# A minibinder on the surface of a ChrR cupin-like domain

The surface covered by the binder is a patch of β-strands and neighboring loops on a ChrR cupin-like domain protein from Gammaproteobacteria. The binder is a 69-residue miniprotein. All structures and changes in binding described here are computer predictions, not laboratory measurements.

Target sequence: MIIPFMKENIKWSKTPFSGVEFCWLSEKTENGRTAILKFDDHAELPLHNHPGWEQIYVLEGRLQINSEIYKTNDFALIEGKTDHSILALEPSKYITISQIEGVNIIE

Starting binder sequence: QKYLQGFKSEEQFEEYVKEMEKEYGELLKELKKKLSEEDFEIFIDFPYQNKQAGQPWNSEKFIKYLLKQ

Predicted starting complex, target first:
Amino acid sequence: MIIPFMKENIKWSKTPFSGVEFCWLSEKTENGRTAILKFDDHAELPLHNHPGWEQIYVLEGRLQINSEIYKTNDFALIEGKTDHSILALEPSKYITISQIEGVNIIE
Amino acid sequence: QKYLQGFKSEEQFEEYVKEMEKEYGELLKELKKKLSEEDFEIFIDFPYQNKQAGQPWNSEKFIKYLLKQ
């Protein structure tokens, strides 16, 4: 069975993080859940971790994840419980697949 | 409808807000002063979705983070 999601159905939802919006592209399954994220210029996610792995594929823009800069077509696998922050160095978008939903903010 | 995005009914939304007020009362009051009504509803919906997914969520830590912004 194929469960489609066409780009015309993207509806951006706000997050509690200013300038960061998202849309779920899939439902939660045993194989994770997929979202697309949109960052305004210099929008950021603070240092946080997840209980499971996360896979990030950059669609456009330039994002700093910890000490490395990721551009269009760059990829990161973030192992579970790994602390990371994300800063958009320009307007950016990426897709992410999260094994286990959840966010633990590190102060 | 943004405040119903993760909730199945207005009743579920109201019940969750009451739980949050009971547990985090003073912190939630401060957050309401800082955020627009719309942005506050986004905050409440976000941790609710994570809770329904069975994921850990540290609401107090998150509220304190938002208050520092």
């Amino acid at each position: 069975m194929i469960i489609p999601f066409m780009k015309e159905n993207i509806k951006w939802s706000k997050t509690p993080f200013s300038g960061v919006e998202f849309c779920w592209l899939s439902e939660k399954t045993e194989n994770g859940r997929t979202a697309i994220l949109k960052f305004d210029d210099h929008a950021e996610l603070p240092l946080h971790n997840h209980p499971g792995w996360e896979q990030i594929y950059v669609l456009e823009g330039r994002l700093q994840i910890n000490s490395e800069i990721y551009k269009t077509n760059d990829f990161a696998l973030i192992e579970g419980k790994t602390d990371h922050s994300i800063l958009a160095l320009e307007p950016s978008k990426y897709i992410t697949i999260s094994q286990i939903e959840g966010v633990n903010i590190i102060e | 409808q943004k405040y119903l995005q993760g909730f199945k009914s207005e009743e579920q939304f109201e019940e969750y807000v009451k739980e949050m007020e009971k547990e985090y009362g003073e912190l939630l009051k401060e957050l309401k002063k800082k955020l627009s009504e719309e942005d506050f509803e986004i905050f409440i919906d976000f941790p609710y979705q994570n809770k329904q997914a069975g994921q850990p969520w540290n609401s107090e830590k998150f509220i304190k983070y938002l208050l520092k912004q």

Each design makes substitutions in the incumbent, the best binder so far, and is compared with it. The first incumbent is the starting binder, which the calculation cannot place reliably on the target, so its residues have no dependable contacts.

## The binder's connecting loop and its flanking helices

The first design, P56V, replaces a proline in the binder loop connecting helices 2 and 3. It ranks about level with the incumbent and is not kept. V56 only grazes target G102, so the substitution apparently adds little.

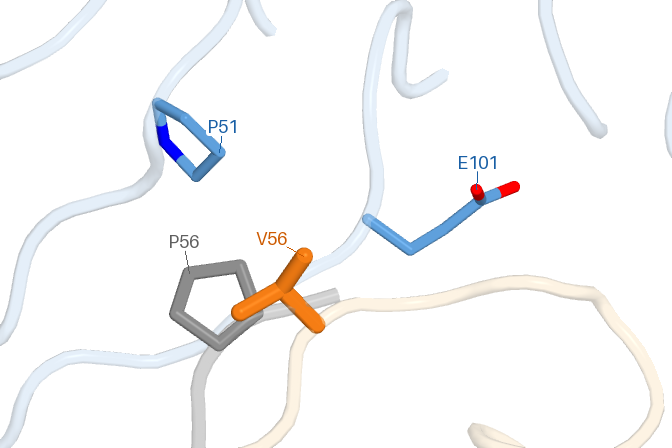
P56V near target P51 and E101, with the old side chain in gray, the new one in orange and target residues in blue. In every panel, a dashed line is a polar contact in that particular model; the text goes by what most predictions agree on, which may be fewer bonds.

Y65S trades a large aromatic side chain in helix 3 for a small polar one. The calculation disfavors it. The binder's position remains uncertain, although the loss of nonpolar surface is a plausible cause.

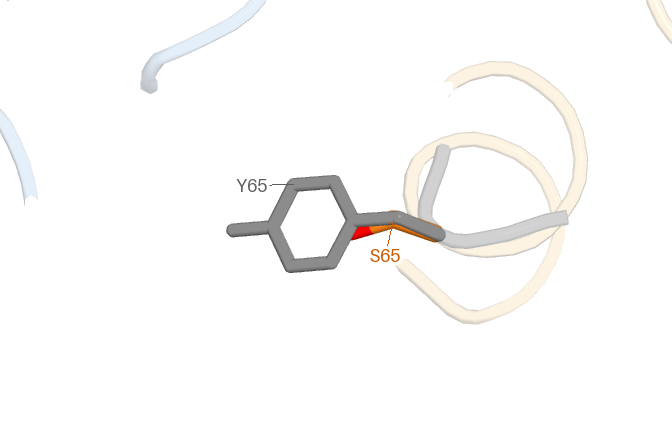
Y65S, with the old binder overlaid on the new pose and no target residue near enough to draw.

F43L/N50D/L66T shrinks a phenylalanine and adds a negative charge in helix 2, and makes a helix 3 leucine more polar. This design ranks worse. With no settled binding mode, the three effects cannot be separated.

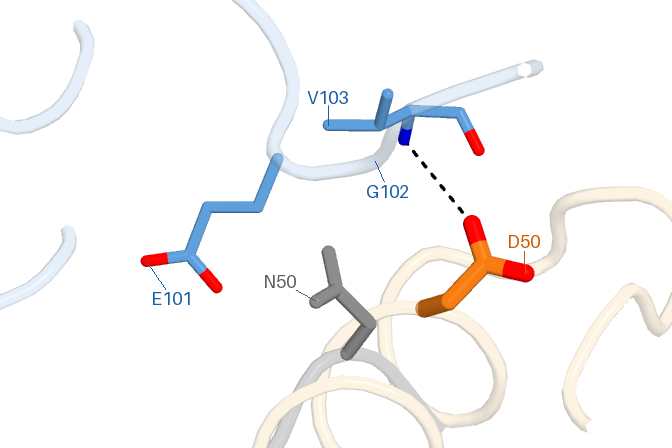
N50D beside target E101, G102 and V103.

I42K places a long, positively charged side chain at a hydrophobic position in helix 2. It is expected to reduce affinity. No reliable contacts explain why, but the position may prefer a nonpolar residue.

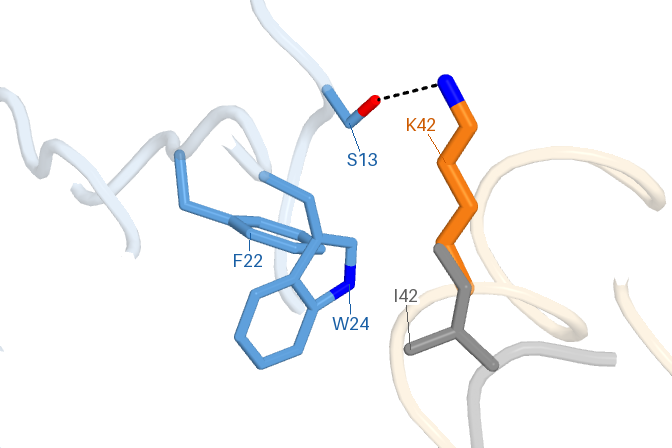
I42K near target S13, F22 and W24, with the old binder overlaid on the new pose.

## The side chains of helices 2 and 3

F62Y adds a hydroxyl group to an aromatic ring in helix 3. The substitution is predicted to be damaging. Docking is still ambiguous, but a slightly larger, more polar ring may fit poorly here.

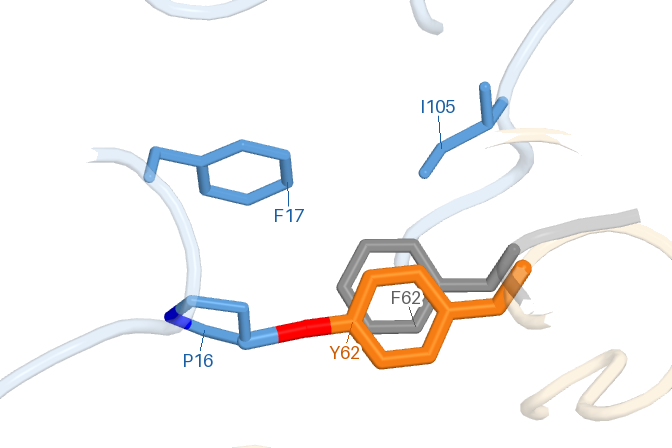
F62Y with target P16, F17 and I105.

E38S removes a negative charge from helix 2. It is predicted to be tolerated, with no clear gain, and is not adopted. Because the binder remains poorly placed, this says little about what the glutamate could do in a well-defined complex.

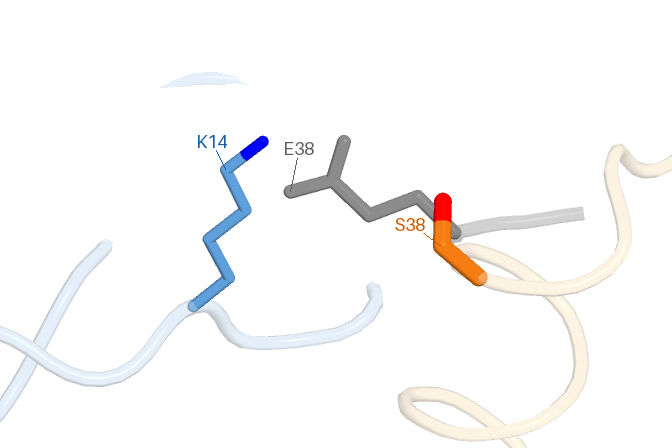
E38S beside target K14.

I42T/N50Q/K64N makes position 42 smaller and more polar, lengthens the amide at 50 and removes a charge from helix 3. The combination is disfavored and yields no trustworthy contacts. It echoes I42K, although either accompanying substitution could be responsible.

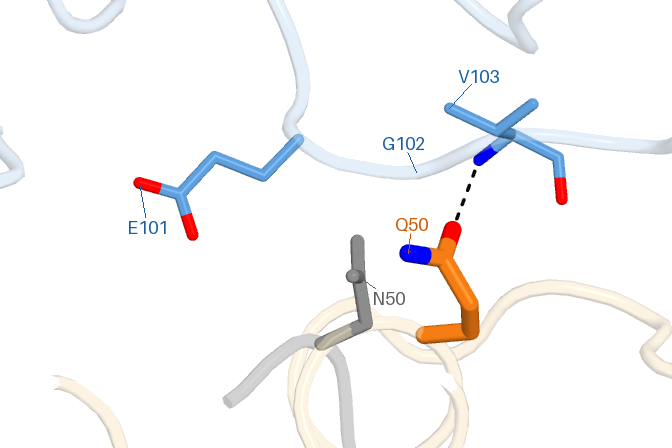
N50Q near target E101, G102 and V103.

D39F/F46N/Q55T adds an aromatic ring at one point in helix 2, removes one at another and shortens a glutamine in the connecting loop. It ranks below the incumbent. The model offers no dependable interface from which to read a cause.

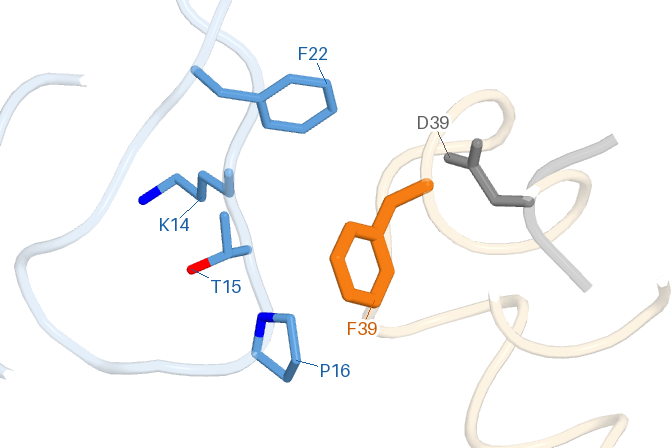
D39F with target K14, T15, P16 and F22, the old binder overlaid on the new pose.

F62R exchanges the helix 3 phenylalanine for a flexible, charged residue. Affinity is expected to fall. The placement is again unresolved, but together with F62Y the result suggests that polar groups are unwelcome here.

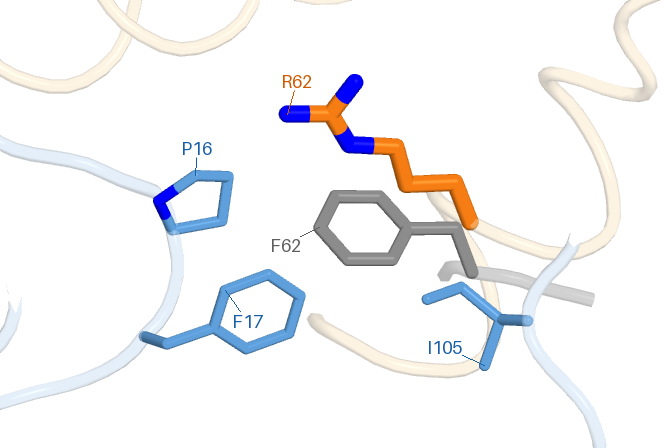
F62R near target P16, F17 and I105.

F43W/K64Q/Y65M enlarges a ring in helix 2, while helix 3 loses a charge and an aromatic ring. The calculation disfavors this design. Both designs that replace Y65 have fared poorly, but neither the uncertain structure nor this triple substitution singles it out.

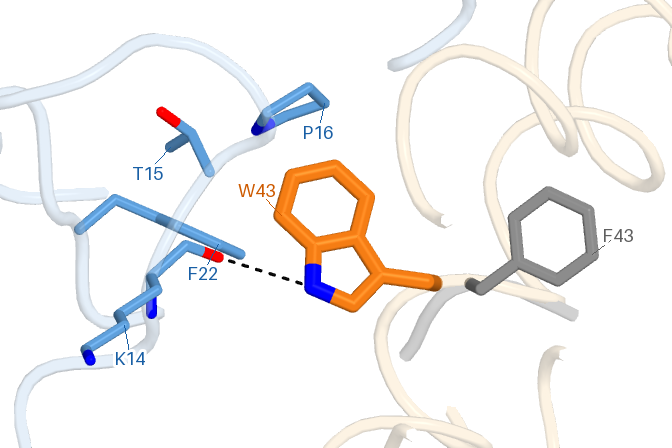
F43W near target K14, T15, P16 and F22, with the old binder overlaid on the new pose.

E38Y/D39S/K64R removes two neighboring acidic groups from helix 2 and swaps one basic residue for another in helix 3. It is predicted to be damaging, for reasons the poorly defined complex does not reveal. The starting binder is still the incumbent.

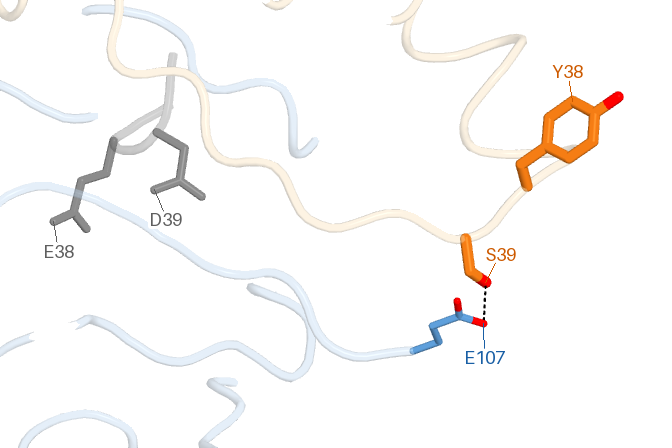
D39S and E38Y with target E107, the old binder overlaid on the new pose.

F62L puts a branched aliphatic side chain in place of the helix 3 ring. It is expected to enhance affinity and becomes the incumbent. The binder now has a credible position, with L62 resting against target F17 and I105. Since leucine outranks phenylalanine, and tyrosine and arginine rank below both, this spot probably suits a nonpolar group of moderate size.

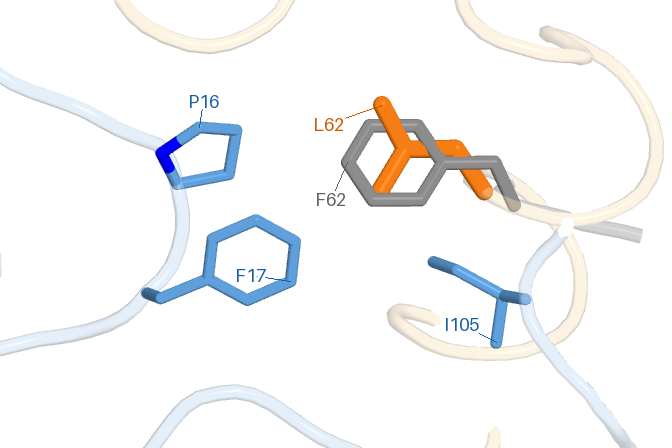
F62L with target P16, F17 and I105.

## The binder's loops and the helix faces beside them

Q5N/P47Q/P56E is made on the F62L background. In that incumbent, Q5 in the binder's N-terminal loop lies against target S13 and hydrogen-bonds to it, while P47 in helix 2 has no persistent target contact. P56 touches target E101 and G102 and forms a backbone hydrogen bond with V103.

This design ranks far better, and all three substitutions are carried forward. N5 keeps a hydrogen bond to target S13 and adds one to the backbone of W12. Q47 makes no lasting target contact, and E56 retains only the backbone bond to V103.

Other binder residues also change partners. Q49 now meets target F22, and W57 meets target H48. Binder Q55 gives up its contact with target V103 and its hydrogen bond to the G102 backbone, bonding to S98 instead. Removing the prolines may let helix 2 and the loop settle more closely on the target, and the shorter amide at 5 may suit the W12 backbone. No design isolates these substitutions, so the credit belongs to the set.

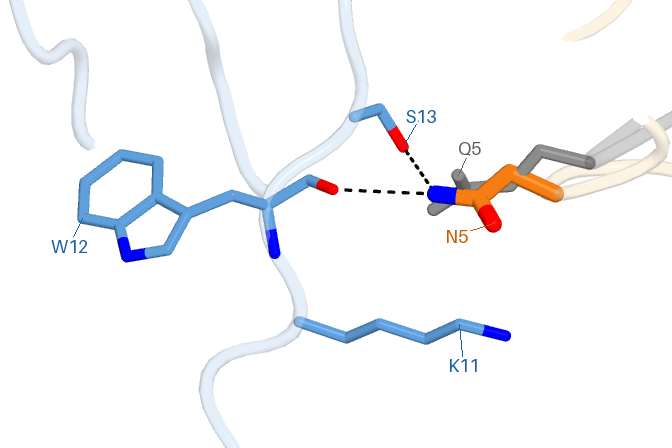
Q5N with target K11, W12 and S13.

W57S replaces a tryptophan in the connecting loop that lies against target F17, H48, V103 and I105. It ranks far worse. Serine keeps no stable target contact, and the losses spread: binder A53 and Q55 both leave target W24, and Q55 loses its bond to S98. Binder K61 gains a contact with target I105, evidently too little to compensate. The large indole ring probably both fills this largely nonpolar site and holds the surrounding loop in place.

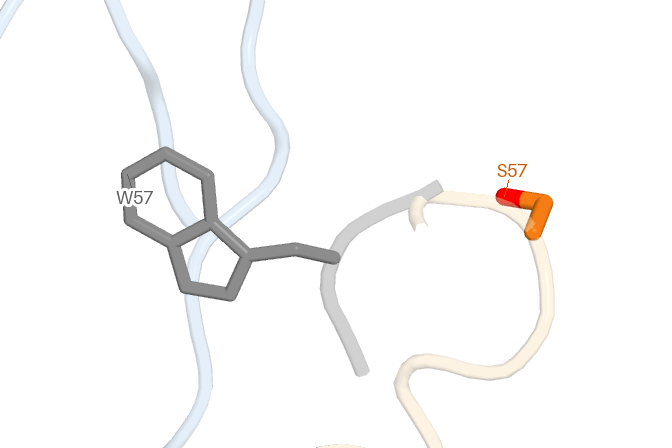
W57S, with the old binder overlaid on the new pose and no target residue within drawing range.

G54A adds a methyl group to a loop glycine that only brushes target K28, E101 and G102. The calculation disfavors it. A54 makes firmer contact with target K28, but binder Y3 loses its hydrogen bond to the backbone of target K14. Glycine can adopt backbone angles that are costly for alanine, so the substitution may strain the turn and shift the binder.

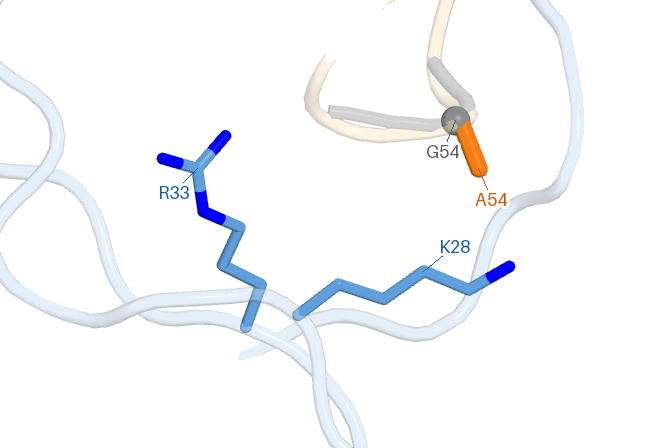
G54A beside target K28 and R33.

N50S/Q55N/L66E shortens two polar side chains and puts a charge in helix 3. In the incumbent, N50 lightly touches target F22 and W24. Q55 lies against target W24 and I100 and bonds to S98, while L66 rests on target P16.

The design is expected to reduce affinity sharply and is not kept. S50 has no lasting target contact, and N55 retains only I100, perhaps being too short to reach S98. E66 still meets P16, but a carboxylate is probably a poor partner for that nonpolar ring. Binder Y3 and E38 also lose their hydrogen bond and salt bridge, respectively, to target K14. New backbone bonds from binder G54 to target E101 and G102, and a contact from binder K61 to target N104, apparently do not offset these losses. The share due to each substitution is unknown.

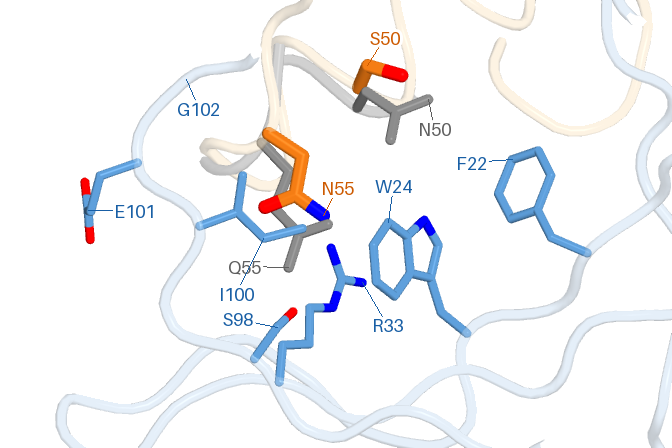
Q55N and N50S among target F22, W24, R33, S98, I100, E101 and G102.

## The interface as a whole

The best design is Q5N/P47Q/P56E/F62L. It ranks far above the starting binder and has a confidently predicted interface.

Final binder sequence: QKYLNGFKSEEQFEEYVKEMEKEYGELLKELKKKLSEEDFEIFIDFQYQNKQAGQEWNSEKLIKYLLKQ

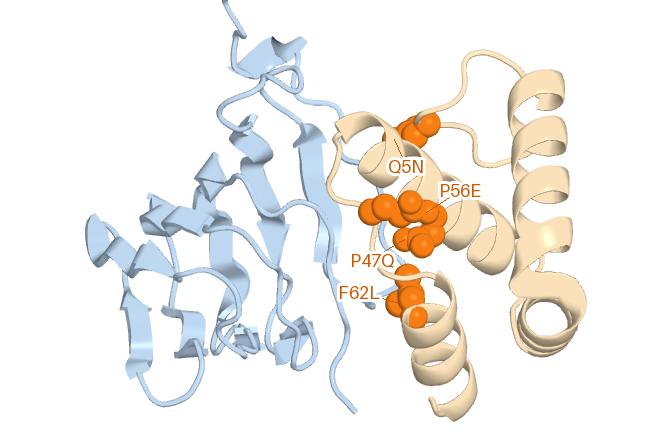
The final complex, with the target in pale blue, the binder in pale orange and side chains that differ from the start as orange spheres.

The predictions favor a hydrophobic center built around target F17 and I105. Both are contacted by the binder's W57, L62 and Y65. Position 57 appears to need a large ring, position 62 a medium-sized aliphatic group, and position 65 probably an aromatic residue. Beside them, the modelled complex covers target K14 to F17 and F22 with the nonpolar binder residues I42, F43, F46 and L66. Binder A53 and Q55 cover target W24.

Polar contacts surround this center, although their individual contributions are untested. Binder N5 and Q49 offer amides to target S13, with N5 also reaching the W12 backbone. Binder Y3 and the acidic E38 engage target K14. Binder Q55 bonds to target S98, and binder K61 to target N104. The backbone of binder E56 and N58 pairs with target V103.

The calculations favor keeping glycine at binder position 54 and taking N5, Q47 and E56 together. They argue against serine at 57 or 65, lysine at 42, tyrosine or arginine at 62, and shortening the amides at 50 and 55 while placing a charge at 66.